The nanobody covers a patch of an EthD family reductase where helices lie beside a β-strand, presenting hydrophobic side chains, charged groups and exposed backbone. All structures and binding outcomes here are computed predictions rather than measurements.

Target: MYRLVAAYNHPEDPEKFLEHYRNVHSKLALKQQGIRNYEWGVCSTPDGSTPPHFLVAVCDWDSKEAMLADMASPEGQQGAADLENFAQAGVSFDFYEITKDI

Starting nanobody: QVQLQESGGGLVQPGGSLRLSCAASGFDLIMYSMYWVRQAPEKGLEWVSTIRAFTDITYYKDSVKGRFTVSRDNAKNTLYLQMNSLKPEDAAQYYCARSDQNFTPREDFDYRGQGTQVTVSS

Predicted starting complex, target first:
Amino acid sequence: MYRLVAAYNHPEDPEKFLEHYRNVHSKLALKQQGIRNYEWGVCSTPDGSTPPHFLVAVCDWDSKEAMLADMASPEGQQGAADLENFAQAGVSFDFYEITKDI
Amino acid sequence: QVQLQESGGGLVQPGGSLRLSCAASGFDLIMYSMYWVRQAPEKGLEWVSTIRAFTDITYYKDSVKGRFTVSRDNAKNTLYLQMNSLKPEDAAQYYCARSDQNFTPREDFDYRGQGTQVTVSS
Repeated sequence: MYRLVAAYNHPEDPEKFLEHYRNVHSKLALKQQGIRNYEWGVCSTPDGSTPPHFLVAVCDWDSKEAMLADMASPEGQQGAADLENFAQAGVSFDFYEITKDI
Repeated sequence: QVQLQESGGGLVQPGGSLRLSCAASGFDLIMYSMYWVRQAPEKGLEWVSTIRAFTDITYYKDSVKGRFTVSRDNAKNTLYLQMNSLKPEDAAQYYCARSDQNFTPREDFDYRGQGTQVTVSS
């Protein structure tokens, strides 16, 4: 299993970010044929302080090759292009092969 | 180790064309947003063009828009800048650079090459 973690920086307008993410971006992401798991959440901290990121999304594929095929597809290109519509504060991506200890 | 090596610079007349290449090793180009930046004598680095990670989405500085085209060949792991209708003000050392973020409005980078010189003379 190959995983992408996308960490979105705090936007200028969090409500507008969430409205677009929930109603548009997440649905575009789900059009990718190779995705095996897709989940996201608004970040928090145990003590109520401001977390380093606003929203984290996690996406899984069977392999690095499956992920690259989705990224090259029209569906993947549409999802990446949509970042301009809501992620003006930026987003970072981390990729890794999953190691499961449970 | 990450390395970027620019080539294809040279002397050209105004209105001429050049194609710059940037060979990457130690990482896959498609994984990062890539920049072309340039530096003229006694000037700071100037952003020229971006190609977004995983996409064919490109951005250009207004002064080069319509004249310059950034592209990449993922099989060769090589970034290109096609420069047409060159002007004396385009003369500079050109660098390719790798973003430290997958998507950002800033031209922040963690690696660049040694550059290639573009000279435009009448």

Numbering is sequential along each chain, not by an antibody scheme. At the outset, CDR1 meets target Lys64 and Phe95, CDR2 lies mainly against the helical surface from Met71 to Glu84, and CDR3 reaches from there to the strand bearing Val91 and Phe93.

## Candidate 1: A53P and F103Y

Carrying A53P and F103Y, the nanobody is predicted to bind far better than the starting design, and becomes the incumbent. Like the phenylalanine, binder Tyr103 in CDR3 packs against target Leu83, Glu84, Ala87 and Val91 and pairs backbones with Val91, but it adds hydrogen bonds to the side chain and backbone of Glu84. In CDR2, Pro53 grazes target Ala80, where alanine had no steady contact. Binder Gln101 gains a hydrogen bond to target Asn9, while binder Arg52 trades its bond to target Ala80 for packing on Glu84. The new hydroxyl is an attractive explanation, but neither mutation is tested alone.

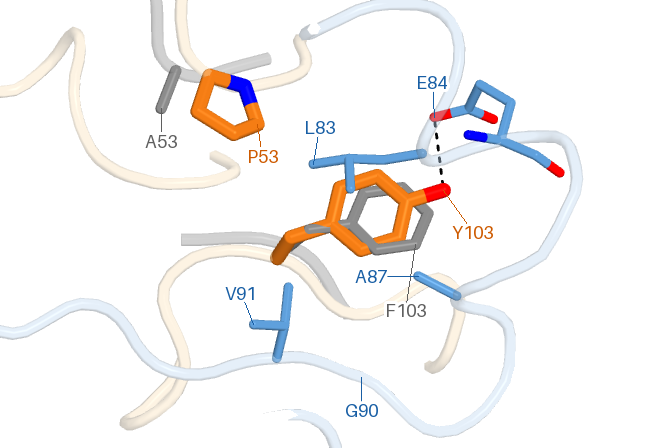
F103Y and A53P, old side chains gray and new ones orange, with target Leu83, Glu84, Ala87 and Val91 in blue. In every panel, a dashed line is a polar contact in that particular model; the discussion ignores those that don't recur across predictions.

## Candidate 2: F54H

Applied to the incumbent, F54H is predicted to be highly detrimental to binding. Binder Phe54 in CDR2 rests against target Met71 and Phe93, its backbone hydrogen-bonded to Gln77. The histidine variant cannot be placed reliably, but a polar imidazole is plausibly a poor match for those greasy neighbours.

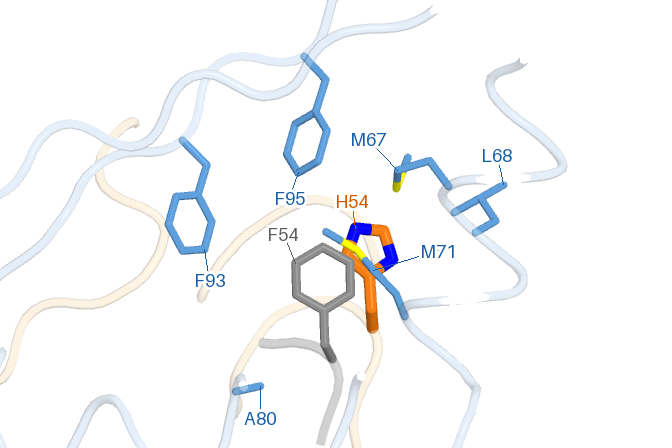
F54H among target Met67, Met71, Phe93 and Phe95.

## Candidate 3: Y103E

Predicted affinity after Y103E stands far below the incumbent's. No dependable pose emerges. Glutamate removes the ring lying against target Leu83, Ala87 and Val91 and would bring a negative charge near Glu84, and either could account for the loss.

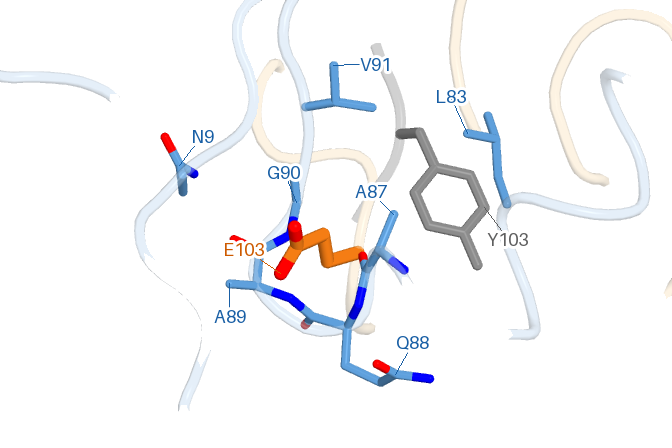
Y103E laid onto the incumbent's pose, with target Leu83, Ala87 and Val91.

## Candidate 4: F54Y

With F54Y engineered in, the target is expected to find the nanobody a much looser partner. Only a hydroxyl is added, yet the binding mode becomes uncertain. The hydrophobic site at target Met71 and Phe93 may lack the room or the hydrogen-bonding partner that a buried hydroxyl needs.

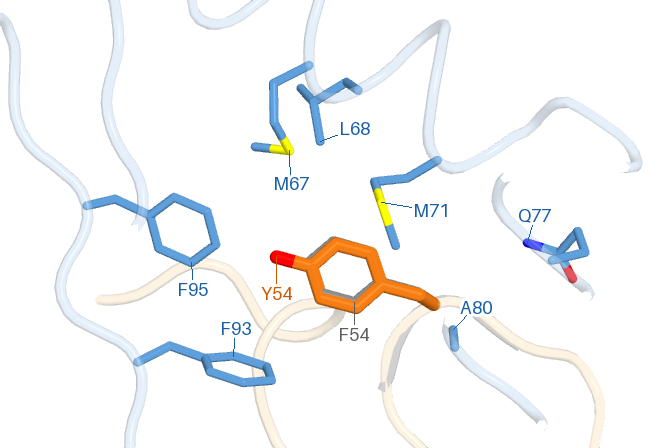
F54Y superimposed on the incumbent's pose, with target Met67, Met71, Gln77 and Phe93.

## Candidate 5: F54G

Carrying F54G, the nanobody is severely impaired in predicted binding relative to the incumbent. There is no trustworthy pose to inspect. Glycine leaves nothing to cover target Met71 and Phe93 and may also loosen CDR2, which suggests that the site needs hydrophobic bulk as well as an absence of polar groups.

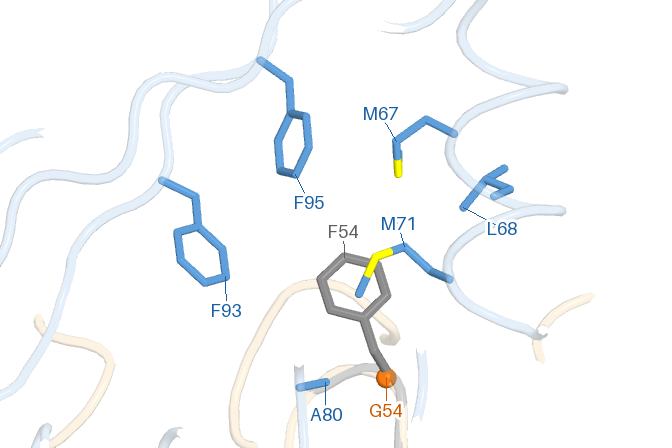
F54G placed on the incumbent's pose, near target Met71, Phe93 and Phe95.

## Candidate 6: F54L and N102S

Applied together, F54L and N102S are predicted to be detrimental to binding. Binder Leu54 keeps target Met71 but loses Phe93 and the bond to Gln77. In CDR3, Ser102 retains asparagine's packing and hydrogen bond with target Phe93 and picks up Ser92, but gives up backbone pairing with Val91. Binder Thr55 gains contact with target Gln77, and binder Asp28 loses its salt bridge to target Lys64. Both mutated sites surrender something, so the cost cannot be assigned to either.

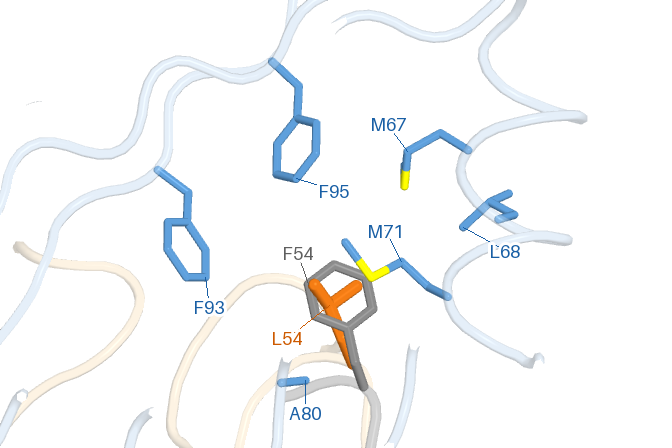
F54L with target Met67, Met71, Phe93 and Phe95.

## Candidate 7: I57N

After I57N, computed affinity falls below the incumbent's. Binder Ile57 in CDR2 lies across target Ala81 and Glu84, whereas asparagine only brushes Ala81, and binder Tyr59 also stops packing on that glutamate. New CDR3 contacts with target Gly90 and Ser92 apparently do not repay the lost nonpolar cover on the helix.

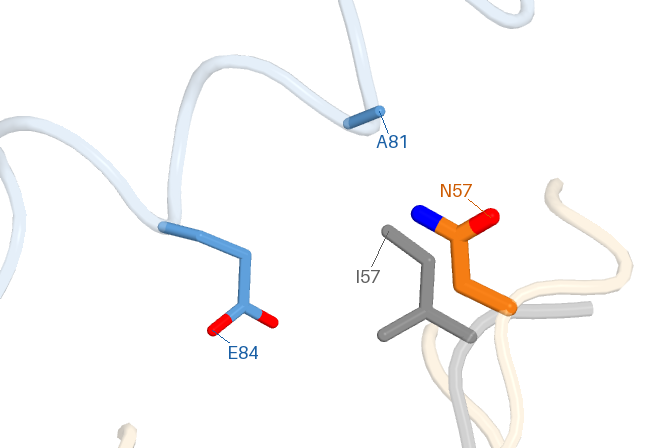
I57N beside target Ala81 and Glu84.

## Candidate 8: T55I

T55I is expected to give the target a looser partner than the incumbent. Binder Thr55 in CDR2 sits against target Ala80; isoleucine meets Gln77 and Ala81 instead. Binder Tyr59 loses its packing on target Glu84, while binder Asn102 gains target Ser92. The larger side chain may shift how the loop sits on the helix.

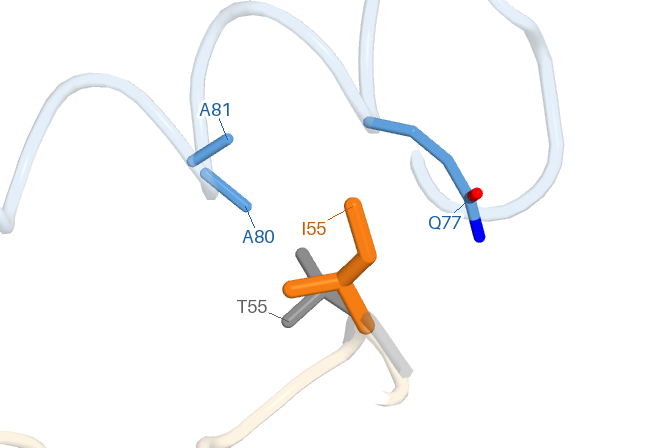
T55I beside target Gln77, Ala80 and Ala81.

## Candidate 9: M31I

Carrying M31I, the nanobody improves on the incumbent in predicted binding, and the mutation is kept. Both side chains at this CDR1 position pack against target Phe95, and the only new contact is between binder Asn102 and target Ser92. A stiffer, branched side chain may cost less to order, but the contacts do not really explain the gain.

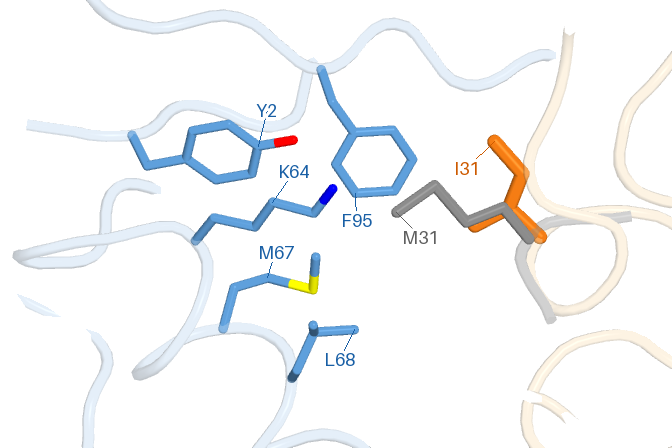
M31I with target Lys64, Met67, Leu68 and Phe95.

## Candidate 10: D28E

Applied to the new incumbent, D28E is predicted to benefit binding, and it too is carried forward. Binder Asp28 in CDR1, salt-bridged to target Lys64 in the starting design, makes only glancing contact with it in the incumbent. Glu28 forms the bridge, presumably because its extra methylene brings the carboxylate within easier reach.

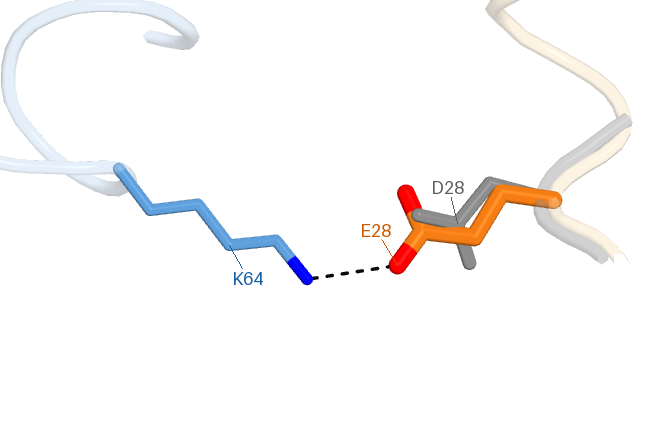
D28E opposite target Lys64.

## Candidate 11: D56T

Modelled affinity after D56T is about level with that of the incumbent, which stays in place. Aspartate and threonine alike merely skim target Gln77, so the charge at this CDR2 position seems to matter little.

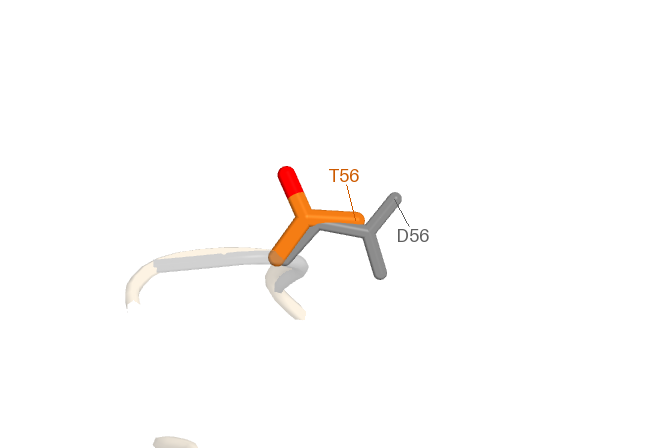
D56T, with no target residue near enough to be drawn.

## Candidate 12: N102H

With N102H built in, the target is predicted to find the nanobody a looser partner. Binder Asn102 pairs backbones with target Val91, packs along Ser92 and Phe93, and hydrogen-bonds to the Phe93 backbone. Histidine preserves only the Phe93 interactions, and binder Gln101 loses the bond it makes in the incumbent to the backbone of target Val91. The ring probably keeps CDR3 from lying snugly along the strand.

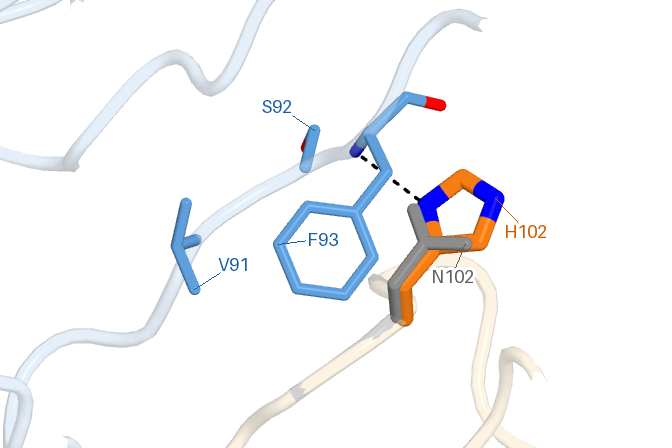
N102H along target Val91, Ser92 and Phe93.

## Candidate 13: Y103N

Carrying Y103N, the nanobody is impaired in computed binding relative to the incumbent. Asparagine still touches target Leu83 and Ala87 and hydrogen-bonds to Glu84, but loses packing on Glu84 and all contact with Val91. Binder Gln101 releases target Val91, while binder Asn102 leaves target Ser92 and switches its hydrogen bond from the Phe93 backbone to that of Val91. A polar link to the glutamate appears insufficient without the ring.

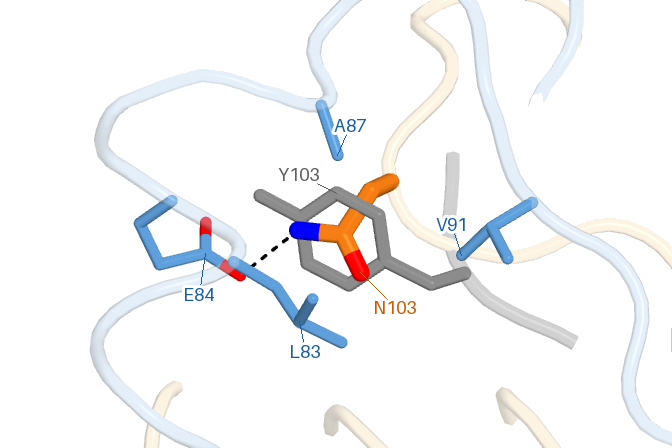
Y103N with target Leu83, Glu84, Ala87 and Val91.

## Candidate 14: N102S and Y103N

Together, N102S and Y103N are predicted to be very damaging to binding. The complex has no convincing arrangement. The drop exceeds that for Y103N alone, suggesting that binder Asn102 helps hold the target strand once the neighbouring ring is gone.

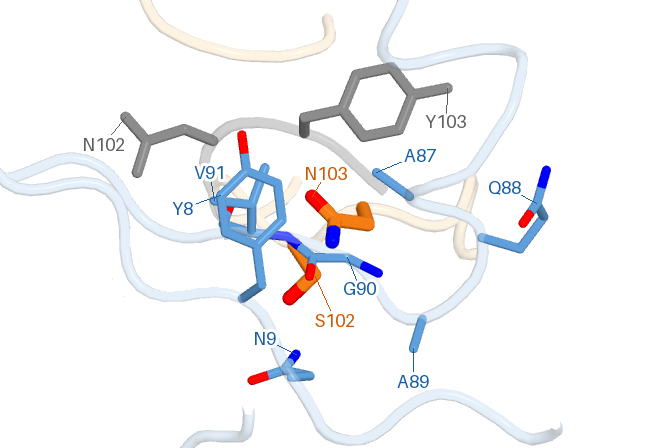
Y103N and N102S laid onto the incumbent's pose, with target Asn9, Ala87, Gln88 and Val91.

## Candidate 15: R52Y and Y103F

Predicted affinity after R52Y and Y103F stands below the incumbent's. Binder Arg52 in CDR2 packs against target Glu84 and forms a salt bridge with it; tyrosine finds no stable contact. Binder Phe103 keeps only its packing on target Leu83 and Glu84. CDR3 rearranges along the strand, and new contacts from binder Pro53 to target Phe93 and binder Thr104 to target Gln88 do not compensate. Each mutation takes a polar partner from target Glu84, a likely cost, though their shares cannot be separated.

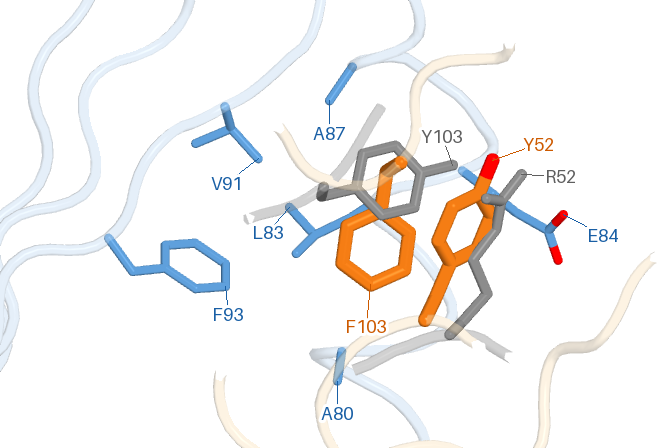
Y103F and R52Y with target Ala80, Leu83, Glu84 and Val91.

## Candidate 16: Y103H

Engineering in Y103H is expected to leave the target with a looser partner. Histidine preserves tyrosine's interactions with target Leu83, Glu84 and Ala87, but neither packs nor pairs with Val91. Binder Gln101 also loses target Val91, and binder Tyr59 and Asn102 stop packing on target Glu84 and Ser92, respectively. The smaller ring seems unable to hold helix and strand at once.

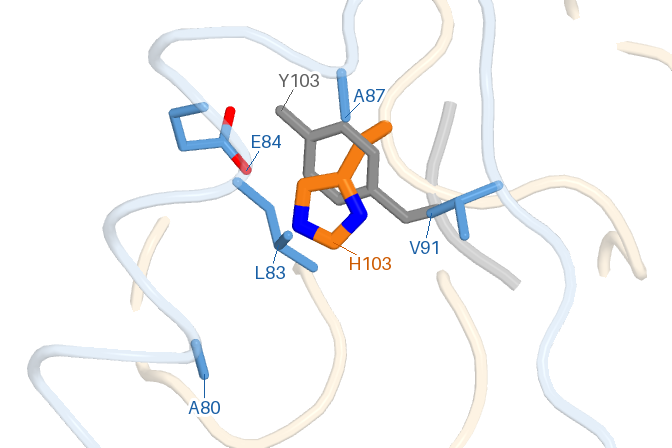
Y103H among target Leu83, Glu84, Ala87 and Val91.

## Candidate 17: Y59N and N102K

Carrying Y59N and N102K, the nanobody is predicted to bind far more weakly than the incumbent. Its placement is too uncertain to read contacts. Asparagine may be too short to replace the packing and hydrogen bond of CDR2's Tyr59 with target Glu84, and lysine may fit poorly against the target strand. Either could dominate.

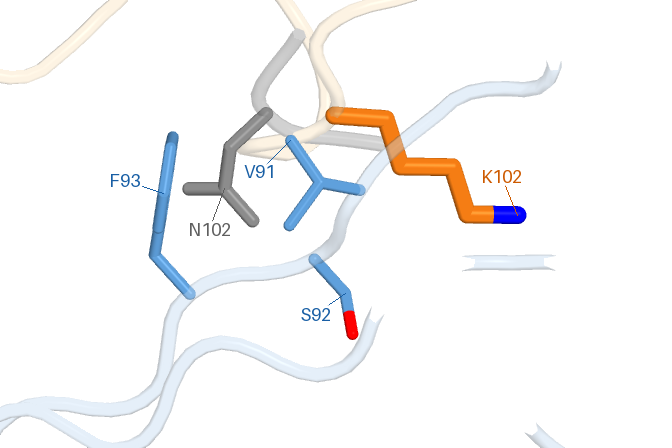
N102K beside target Val91, Ser92 and Phe93.

## Candidate 18: F54I and Y103L

Applied to the incumbent, F54I and Y103L are predicted to be strongly detrimental to binding. Binder Phe54 here contacts target Met67, Met71 and Phe93, while binder Tyr103 spans helix and strand. The variant yields no reliable pose. Hydrophobicity alone apparently cannot replace both rings, although the pair does not reveal which matters more.

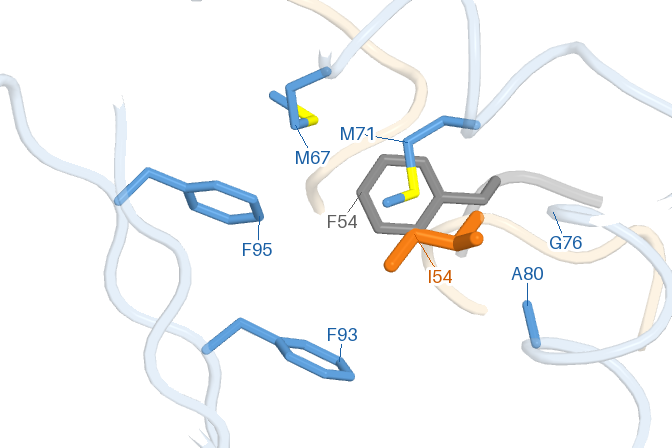
F54I among target Met67, Met71, Phe93 and Phe95.

## Candidate 19: N102L

Computed affinity after N102L lies far below the incumbent's. Leucine still packs against target Phe93 but loses Ser92 and the hydrogen bonds to the strand. Binder Gln101 lets go of target Asn9 and Val91, and binder Phe54 loses its bond to target Gln77. Since leucine is close to asparagine in size and shape, the missing amide is the likely cause.

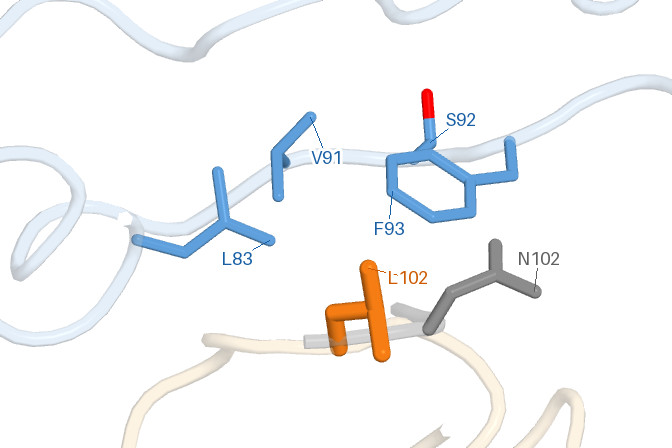
N102L with target Leu83, Val91, Ser92 and Phe93.

## What the target wants

The best design overall is candidate 10, carrying D28E, M31I, A53P and F103Y. It is predicted to bind far better than the start, with moderate confidence in the modelled interface.

Final nanobody: QVQLQESGGGLVQPGGSLRLSCAASGFELIIYSMYWVRQAPEKGLEWVSTIRPFTDITYYKDSVKGRFTVSRDNAKNTLYLQMNSLKPEDAAQYYCARSDQNYTPREDFDYRGQGTQVTVSS

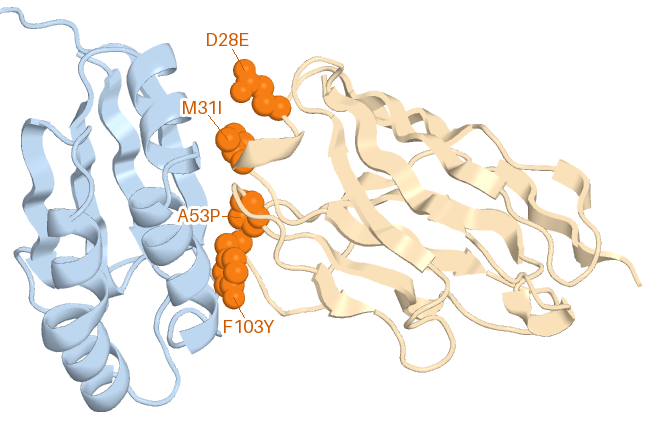
The final complex, target pale blue and nanobody pale orange, with side chains that differ from the start as orange spheres.

The predictions favor two distinct aromatic anchors. Binder position 54 wants phenylalanine against target Met67, Met71 and Phe93, and even an added hydroxyl is costly there. Binder position 103 does best with tyrosine, which combines packing from target Leu83 to Val91 with hydrogen bonding to Glu84. Beside it, binder Asn102 supplies a compact amide and, with Gln101, fastens CDR3 to the backbone of the target strand.

Around these anchors, the favored design surrounds target Glu84 with binder Arg52 and Tyr59, and covers the helix with a small Thr55 and a nonpolar Ile57. In CDR1, the predictions prefer Ile31 against target Phe95 and Glu28 reaching target Lys64. Binder Pro53 is retained without a separate test, and position 56 tolerates threonine.

On the binder, they argue against polar or missing side chains at 54, smaller or acidic ones at 103, bulkier or purely hydrophobic ones at 102, and combinations that deprive target Glu84 of its polar partners.